The target is a transcriptional regulator from Chloroflexota.

Target sequence: MTTPSANTTSLTRQITIEAPAATVFKYLIDPDLMCTWMGQACVFEPFEGGEYRCEINENIVAGGKVLEVVQDEKIVYTFGWEGGENPVTVGSSRVEITLEESGGSTLVNLFHSELVAAVEEHGGGWDHYLARLAIAAAGGDAGPDPVANPPADA

Starting minibinder: MRRRIRMNKEEAEKFLKFFPRLYFEVEEKDGYITVTSDESRGFLKFLLYLEFGYNYFFSPVFEDD

Modelled complex:
């Protein structure tokens, strides 16, 4: 358990996905599956100290370090944006995702904490991406991400 | 609900070029550009943050209906 710093804020989100926790978990930690709902080039090294990196498009990259991985139950990683002028810098905030399976469905809890700025904006982003996760992890097709680059050979 | 965001011409050009996969209606009025979208307010705030949060030069204004 961690305590957020005094001059930060946090957000929470909760969704139910029609898939087992083991399936949802794969979409959280396997870079190829991550790219079906968030990112076009991703890194996730599933151990403490591993790299997290998500290229949402060529100009927009999130990065951080993996802090904790509990198989099929939980991931924690640091989060921020590359680019130097963004106040939520790489490593400056914390994302915790927990999974609770019931029947054939999984309750996903997301807690994004230690945000120095832009809490509403990050909430809007997570609403977009969690909706895509729910589709992809349940076996559907989330489709092209409107934030990503156009297809290369269109 | 449709959302409207007022920008200057330079900001609108950057915003529209940055998200070419999204549809926006664009109206020029009194020296500014109004960008209209069917996307949610939260998602639009996310997009504005992605484009302009790096530079700190931008203050778009939502003009709610």
């Amino acid at each position: 358990m961690t305590t957020p710093s005094a001059n930060t804020t946090s957000l929470t989100r909760q969704i139910t996905i029609e898939a087992p926790a083991a399936t949802v978990f794969k979409y959280l930690i396997d870079p190829d599956l991550m790219c079906t709902w968030m990112g076009q080039a991703c890194v996730f090294e599933p151990f403490e100290g591993g790299e997290y990196r998500c290229e949402i498009n060529e100009n927009i990259v999130a990065g951080g370090k993996v802090l904790e991985v509990v198989q099929d139950e939980k991931i924690v990683y640091t989060f921020g944006w590359e680019g130097g002028e963004n106040p939520v810098t790489v490593g400056s905030s914390r994302v915790e995702i927990t999974l609770e399976e019931s029947g054939g469905s999984t309750l996903v809890n997301l807690f994004h904490s230690e945000l120095v700025a832009a809490v509403e904006e990050h909430g809007g982003g997570w609403d977009h991406y969690l909706a895509r996760l729910a589709i992809a992890a349940a076996g559907g097709d989330a489709g092209p991400d409107p934030v990503a680059n156009p297809p290369a050979d269109a | 609900m449709r959302r409207r965001i007022r920008m200057n011409k330079e900001e609108a050009e950057k915003f529209l070029k940055f998200f070419p996969r999204l549809y926006f209606e664009v109206e020029e009025k009194d020296g500014y550009i109004t960008v209209t979208s069917d996307e949610s307010r939260g998602f639009l705030k996310f997009l504005l943050y992605l484009e302009f949060g790096y530079n700190y030069f931008f203050s778009p204004v939502f003009e709610d209906d």

None of these binders has been made or tested, and all structures and effects on binding are predictions.

Problem 1. Is the R21V variant predicted to bind the target more tightly than the starting design?

Solution. No, about as tightly. In a binder loop, Arg21 hydrogen-bonds to the backbone of target Asp145 and Asn149 and rests against Pro146 and Pro151. Valine keeps only the Pro146 contact. A new hydrogen bond from binder Tyr56 to target Glu121 may offset the loss. The starting design remains the current lead.

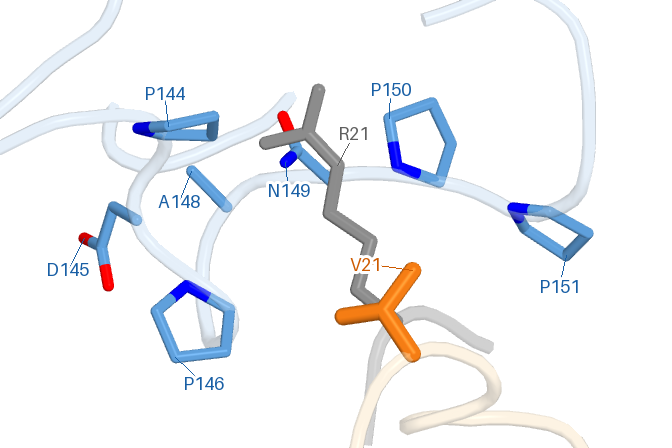
R21V near target Asp145, Pro146, Asn149 and Pro151, with the old side chain gray, the new one orange and target residues blue. Dashes in these pictures mark polar contacts in a single prediction; only those that persist from model to model count as bonds in the text.

Problem 2. Is F43Q expected to be a favourable change for binding?

Solution. No, it is predicted to be strongly unfavourable and is dropped. Phe43, in the binder's second helix, lies against target His128 and Val147. With glutamine, the binder cannot be placed reliably. A polar amide is plausibly a poor substitute for a ring covering these side chains.

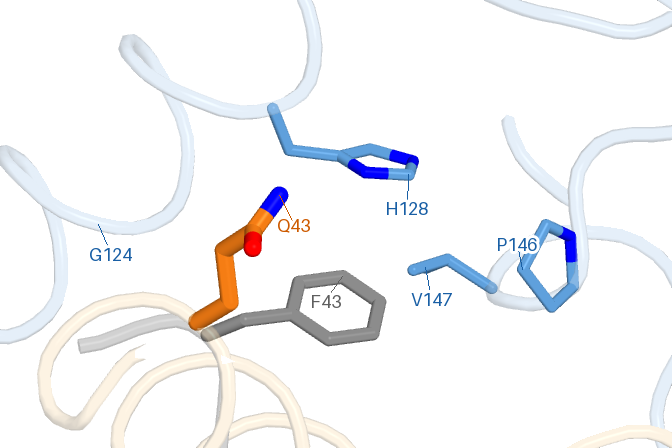
F43Q beside target Gly124, His128, Pro146 and Val147.

Problem 3. What happens to predicted binding when the binder carries F18M?

Solution. It probably improves. Phe18, in the binder's first helix, touches target Ile60. Methionine keeps that contact and also reaches Asn59, while binder Leu47 meets target Val147. A flexible chain may fit this spot more easily than a rigid ring. This variant becomes the current lead.

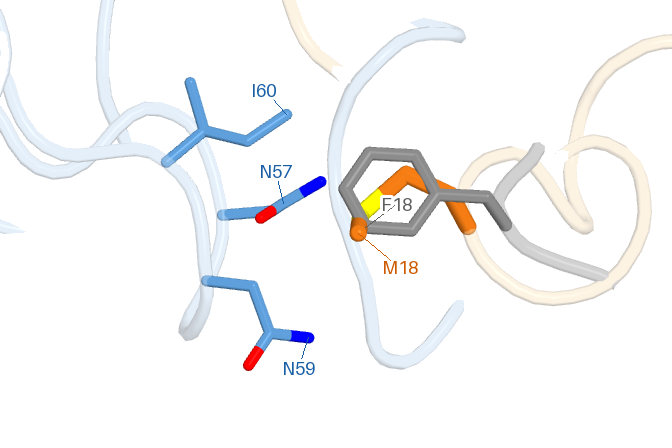
F18M with target Asn57, Asn59 and Ile60.

Problem 4. Is the F19M+Y49S+N55H variant modelled to bind more tightly than the current lead?

Solution. No, less tightly, so the lead stands. Tyr49, in the binder's second helix, nestles among target Trp81, Asn86, Ala118, Glu121 and His122 and hydrogen-bonds to Asn86. Serine reaches only Glu121. In the binder's loop, Met19 gives up target Ile60 and Val147 and merely grazes Asn57, and in its third helix His55 loses a faint contact with target Glu85. Emptying the space around position 49 is a likely cost, though this round cannot separate the changes.

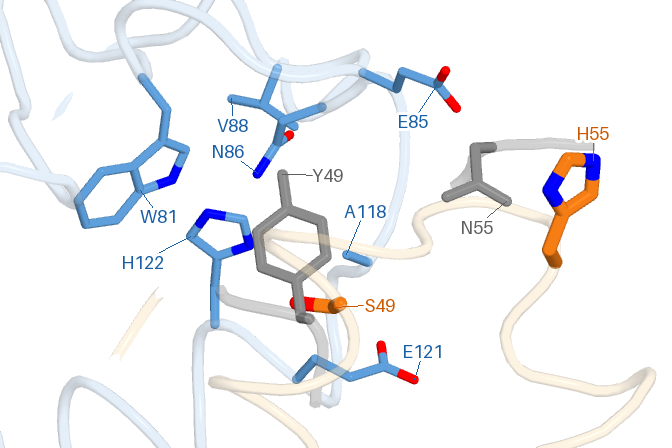
Y49S and N55H near target Trp81, Glu85, Asn86, Glu121 and His122.

Problem 5. Could you say whether P20L+R21L+L50N is predicted to favour binding?

Solution. It is computed to be highly unfavourable and is set aside. In the lead, binder Pro20 touches target Asn149, binder Arg21 bonds to the backbone of target Asp145, and binder Leu50 lies on target Ile60 and Trp81. The variant has no dependable bound arrangement. Putting polar asparagine against that hydrophobic pair may be costly, but the loop changes could also contribute.

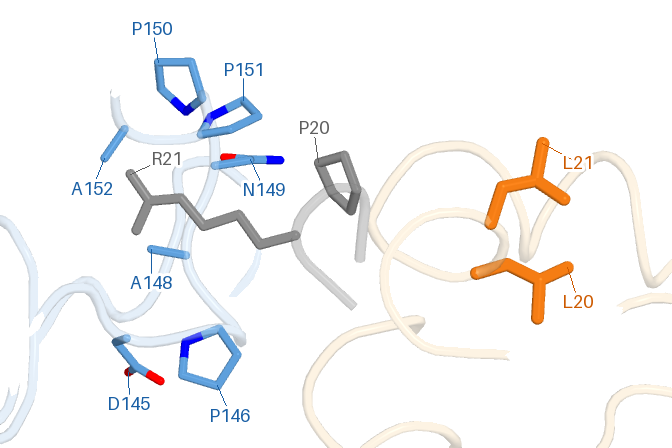
R21L and P20L, overlaid on the earlier design's pose, near target Asp145, Pro146, Ala148 and Asn149.

Problem 6. How does modelled binding respond to M18D?

Solution. It probably stays level, and the lead keeps Met18. Aspartate gives up the packing against target Asn59 and Ile60 and only brushes Asn57 and Asn59. Binder Arg21 gains a bond to the backbone of target Asn149, while binder Phe46 loses target Glu121. Hydrophobic contact from position 18 therefore seems dispensable.

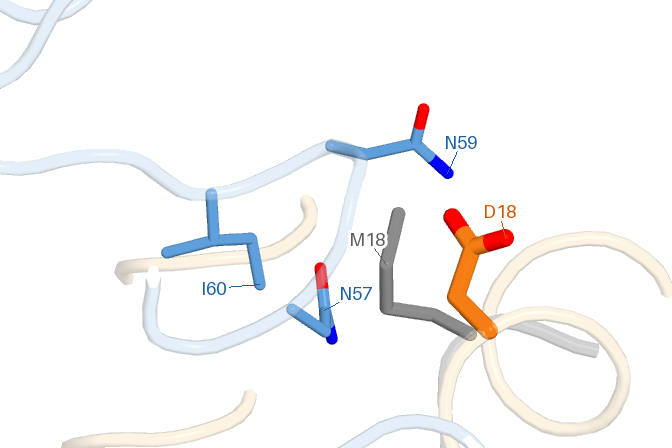
M18D beside target Asn57, Asn59 and Ile60.

Problem 7. Does F19I+Y49T+Y54F give tighter predicted binding than the current lead?

Solution. No, far weaker, and none of it is kept. In the lead, binder Phe19 covers target Ile60 and Val147, binder Tyr49 fills the site by target Trp81 and His122, and binder Tyr54 touches target Pro87. No trustworthy placement emerges for the variant. As in round 4, a small polar residue at position 49 accompanies a setback, suggesting that the ring matters without isolating it.

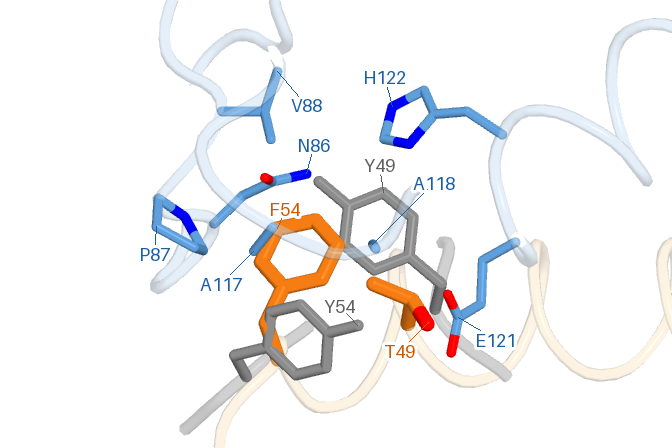
Y49T and Y54F near target Asn86, Pro87, Ala118 and His122.

Problem 8. Is L22E+F43Y a favourable change for computed binding?

Solution. No, it is unfavourable, and the lead is unchanged. Leu22 in the binder's loop rests on target Pro146, whereas glutamate finds no lasting partner. Binder Tyr43 retains target His128 and Val147. Binder Tyr23 picks up target Pro146 as binder Arg21 loses it. A charge may suit the nonpolar proline ring poorly, although the added hydroxyl at position 43 could share the blame.

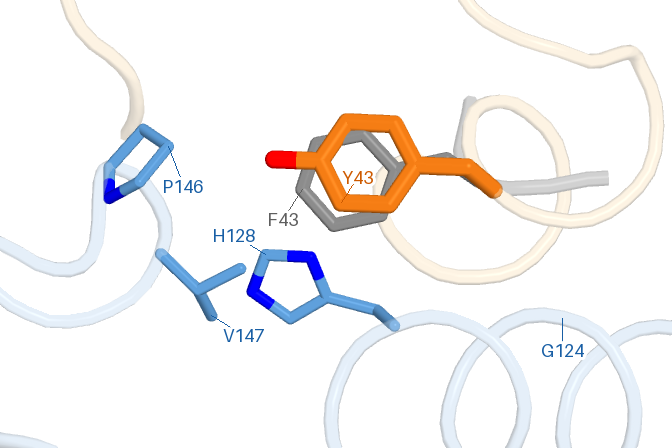
F43Y with target Gly124, His128, Pro146 and Val147.

Problem 9. What is expected to happen to binding with E11L?

Solution. It probably deteriorates, so the binder keeps Glu11. Neither side chain at this first-helix position makes a steady contact with the target. Elsewhere, binder Met18 loses target Asn59 and binder Leu47 loses target Val147. The effect may be indirect, and the contacts do not show its cause.

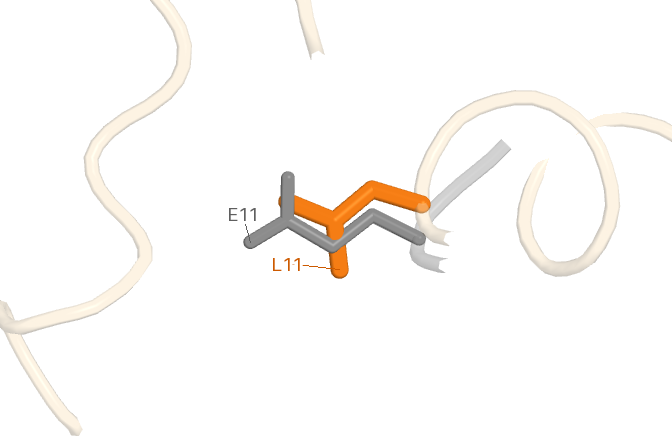
E11L, with no target residue close enough to draw.

Problem 10. Is the L22F+Y49F variant predicted to hold the target more tightly than the current lead?

Solution. Yes, more tightly, and it becomes the lead. Binder Phe22 spans target Pro146 and Val147, where leucine reaches only Pro146. Binder Phe49 loses the hydrogen bond to target Asn86 but keeps tyrosine's packing partners and adds Val88. Binder Phe46 and Leu47 let go of target Gly124 and Val147, respectively. The hydroxyl appears unnecessary, and broader nonpolar contact at either changed position could explain the gain.

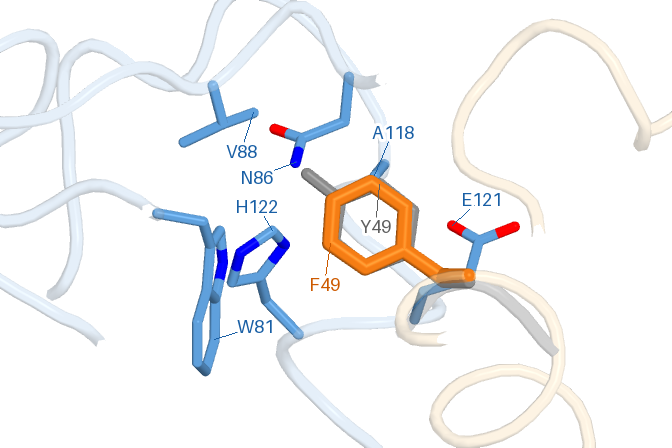
Y49F among target Trp81, Asn86, Val88, Ala118, Glu121 and His122.

Problem 11. Would F57R be expected to favour binding?

Solution. Yes, it is predicted to be favourable and is carried forward. Phe57, in the binder's third helix, leans on target Glu121, while arginine has no persistent target contact. A positive charge may complement the acidic target Glu120 and Glu121 from a distance, but no new salt bridge supports that inference.

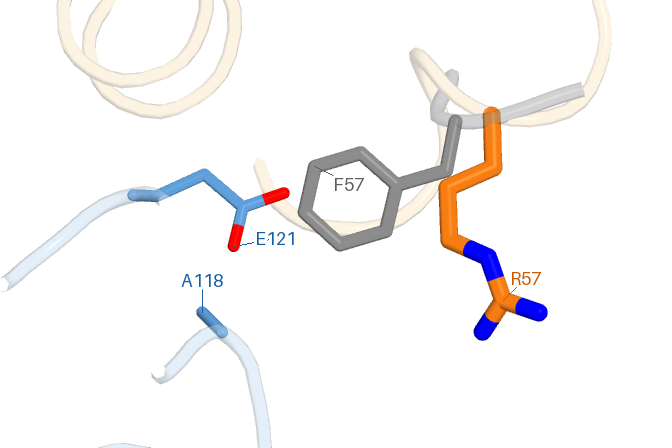
F57R near target Ala118 and Glu121.

Problem 12. What happens to predicted binding when the current lead carries F43Q?

Solution. It probably deteriorates, and Phe43 stays. Binder Gln43 still touches target His128 but loses Val147. Binder Leu47 picks up that valine, while binder Met18, Phe19 and Arg21 shed contacts. Together with round 2, this isolated change suggests that the site prefers a nonpolar ring to an amide.

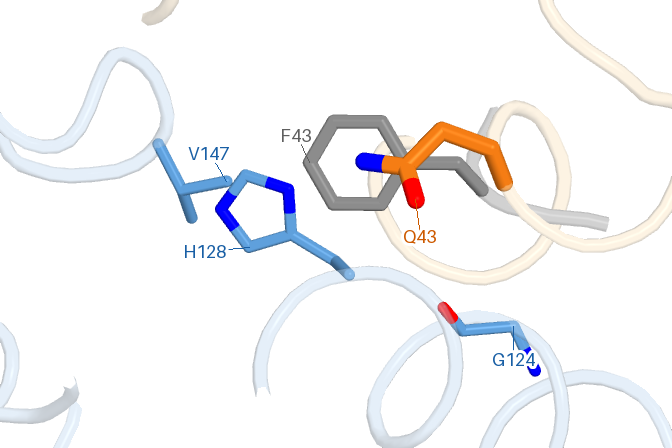
F43Q beside target Gly124, His128 and Val147.

Problem 13. Is the M1S variant computed to bind more tightly than the current lead?

Solution. No, far less tightly, and it is discarded. Met1, at the binder's amino terminus, has no stable contact with the target, yet the serine variant cannot be positioned with confidence. The contacts do not explain this result.

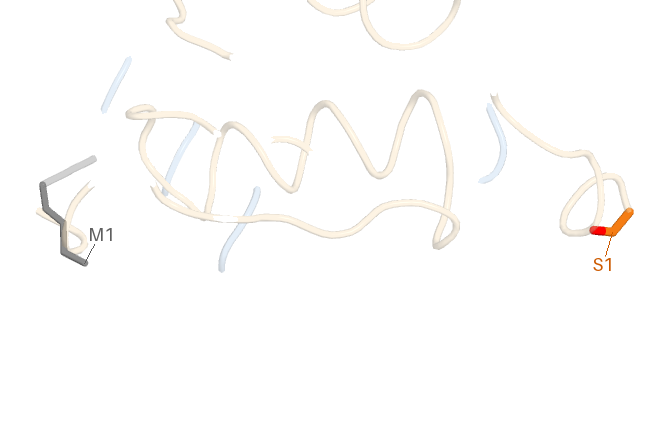
M1S overlaid on the earlier design's pose, with no target residue near enough to show.

Problem 14. Could you say whether R21I+F22Y+Y54F helps modelled binding?

Solution. It is predicted to be very unfavourable, so the lead stands. Binder Arg21 bonds to the backbone of target Asp145 and Asn149, and binder Phe22 covers target Pro146 and Val147. Neither replacement holds on to the target. Binder Phe54 keeps target Ala117 and trades Pro87 for Ala118. Release of the loop is a plausible cause, though round 1 suggests that losing arginine alone need not be costly.

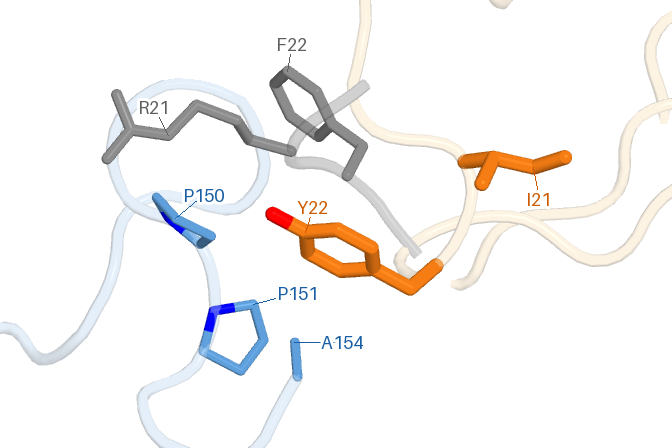
R21I and F22Y, with the old binder overlaid on the new pose, near target Pro150, Pro151 and Ala154.

Problem 15. How does predicted binding respond to G42S+E51L+P60V?

Solution. It probably improves, and all three changes enter the lead. In the binder's second helix, Gly42 only skims target Glu121 and Gly124, whereas serine sits against Glu120. Binder positions 51 and 60 have no steady target partner before or after. Binder Leu47 gains target Val147 and binder Tyr54 gains target Glu121, while binder Met18 and Phe19 lose contacts. Serine supplies the only direct gain among the changed residues, but the others might help by adjusting the fold.

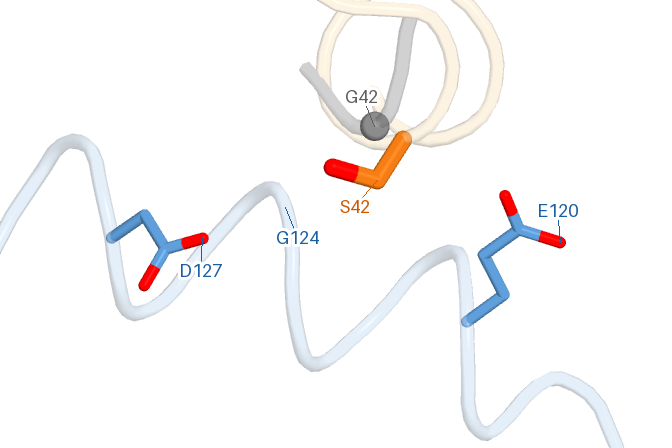
G42S with target Glu120, Gly124 and Asp127.

Problem 16. Is R2K+N8K+S59I expected to give tighter binding than the current lead?

Solution. No, about the same, and it is not adopted. Binder loop positions 2 and 8 and third-helix position 59 make no lasting target contact in either form. Binder Phe19 regains target Val147 and binder Arg21 bonds to the backbone of target Asn149, without evident benefit.

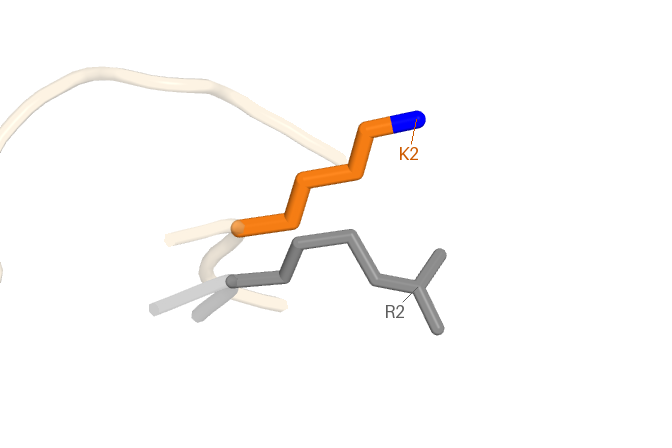
R2K, with no target residue within drawing range.

Problem 17. Is K17R+T36I a favourable change for predicted binding?

Solution. It is roughly neutral, and the lead is retained. Lys17, in the binder's first helix, just brushes target Asn149, and arginine loses even that. Position 36, in the binder's third strand, engages the target with neither side chain. Both positions seem to contribute little to the interface.

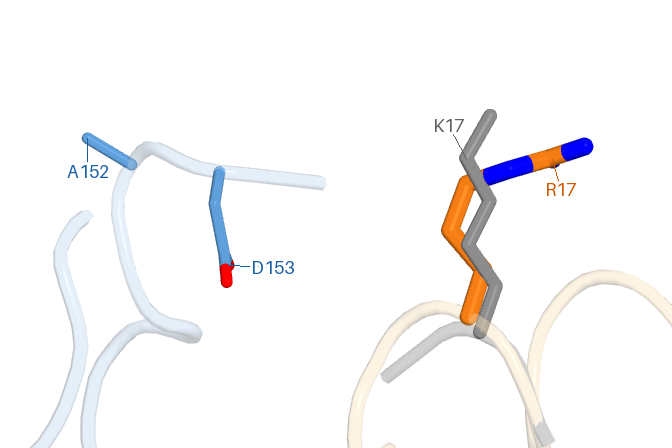
K17R near target Ala152 and Asp153.

Problem 18. What happens to computed binding when the binder carries M18Y+F22L+S42G?

Solution. It probably deteriorates, and the changes are dropped. Binder Tyr18 gains a backbone hydrogen bond with target Asn57 and meets Asn59, where methionine makes only glancing contacts. However, binder Leu22 scarcely reaches target Pro146 and Val147, binder Gly42 gives up target Glu120, and binder Lys45 stops packing against target Glu120 and Glu121. This fits a useful role for binder Phe22 and Ser42, although tyrosine could itself be harmful.

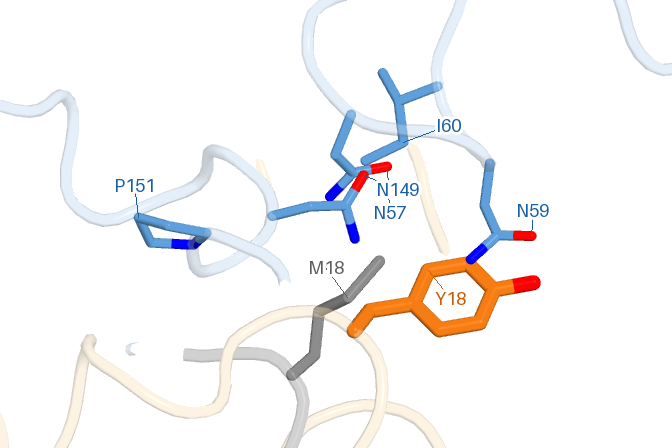
M18Y beside target Asn57, Asn59, Ile60 and Asn149.

The best design overall comes from round 15. It carries F18M+L22F+G42S+Y49F+E51L+F57R+P60V, has a confidently modelled interface and is predicted to bind far better than the start.

Final sequence: MRRRIRMNKEEAEKFLKMFPRFYFEVEEKDGYITVTSDESRSFLKFLLFLLFGYNYRFSVVFEDD

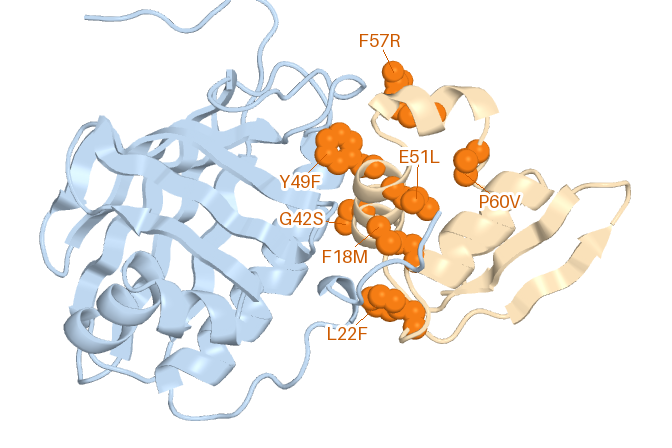
The final complex, with the target pale blue, the binder pale orange and side chains that differ from the start as orange spheres.

The predictions favour a binder whose second helix presents a broad nonpolar face. Phe43, against target His128 and Val147, has the most direct support. Binder Phe49 fills the site by target Trp81 and His122, apparently needing no hydroxyl. Binder Phe46, never varied, lies over target Gly124, Gly125 and Tyr129, while binder Leu47 covers target Val147 and binder Leu50 covers target Ile60 and Trp81.

Around that face, the favoured design places Phe22 on target Pro146 and Val147. It meets target Glu120 with Ser42 and a salt bridge from Lys45, and target Glu121 with Tyr54 and a hydrogen bond from Tyr56. Binder position 57 does better with arginine than phenylalanine, and position 18 accepts methionine or aspartate. The predictions argue against glutamine at binder position 43 and, less certainly because the changes come in groups, against small polar residues at 49 and 50 or glutamate or tyrosine at 22.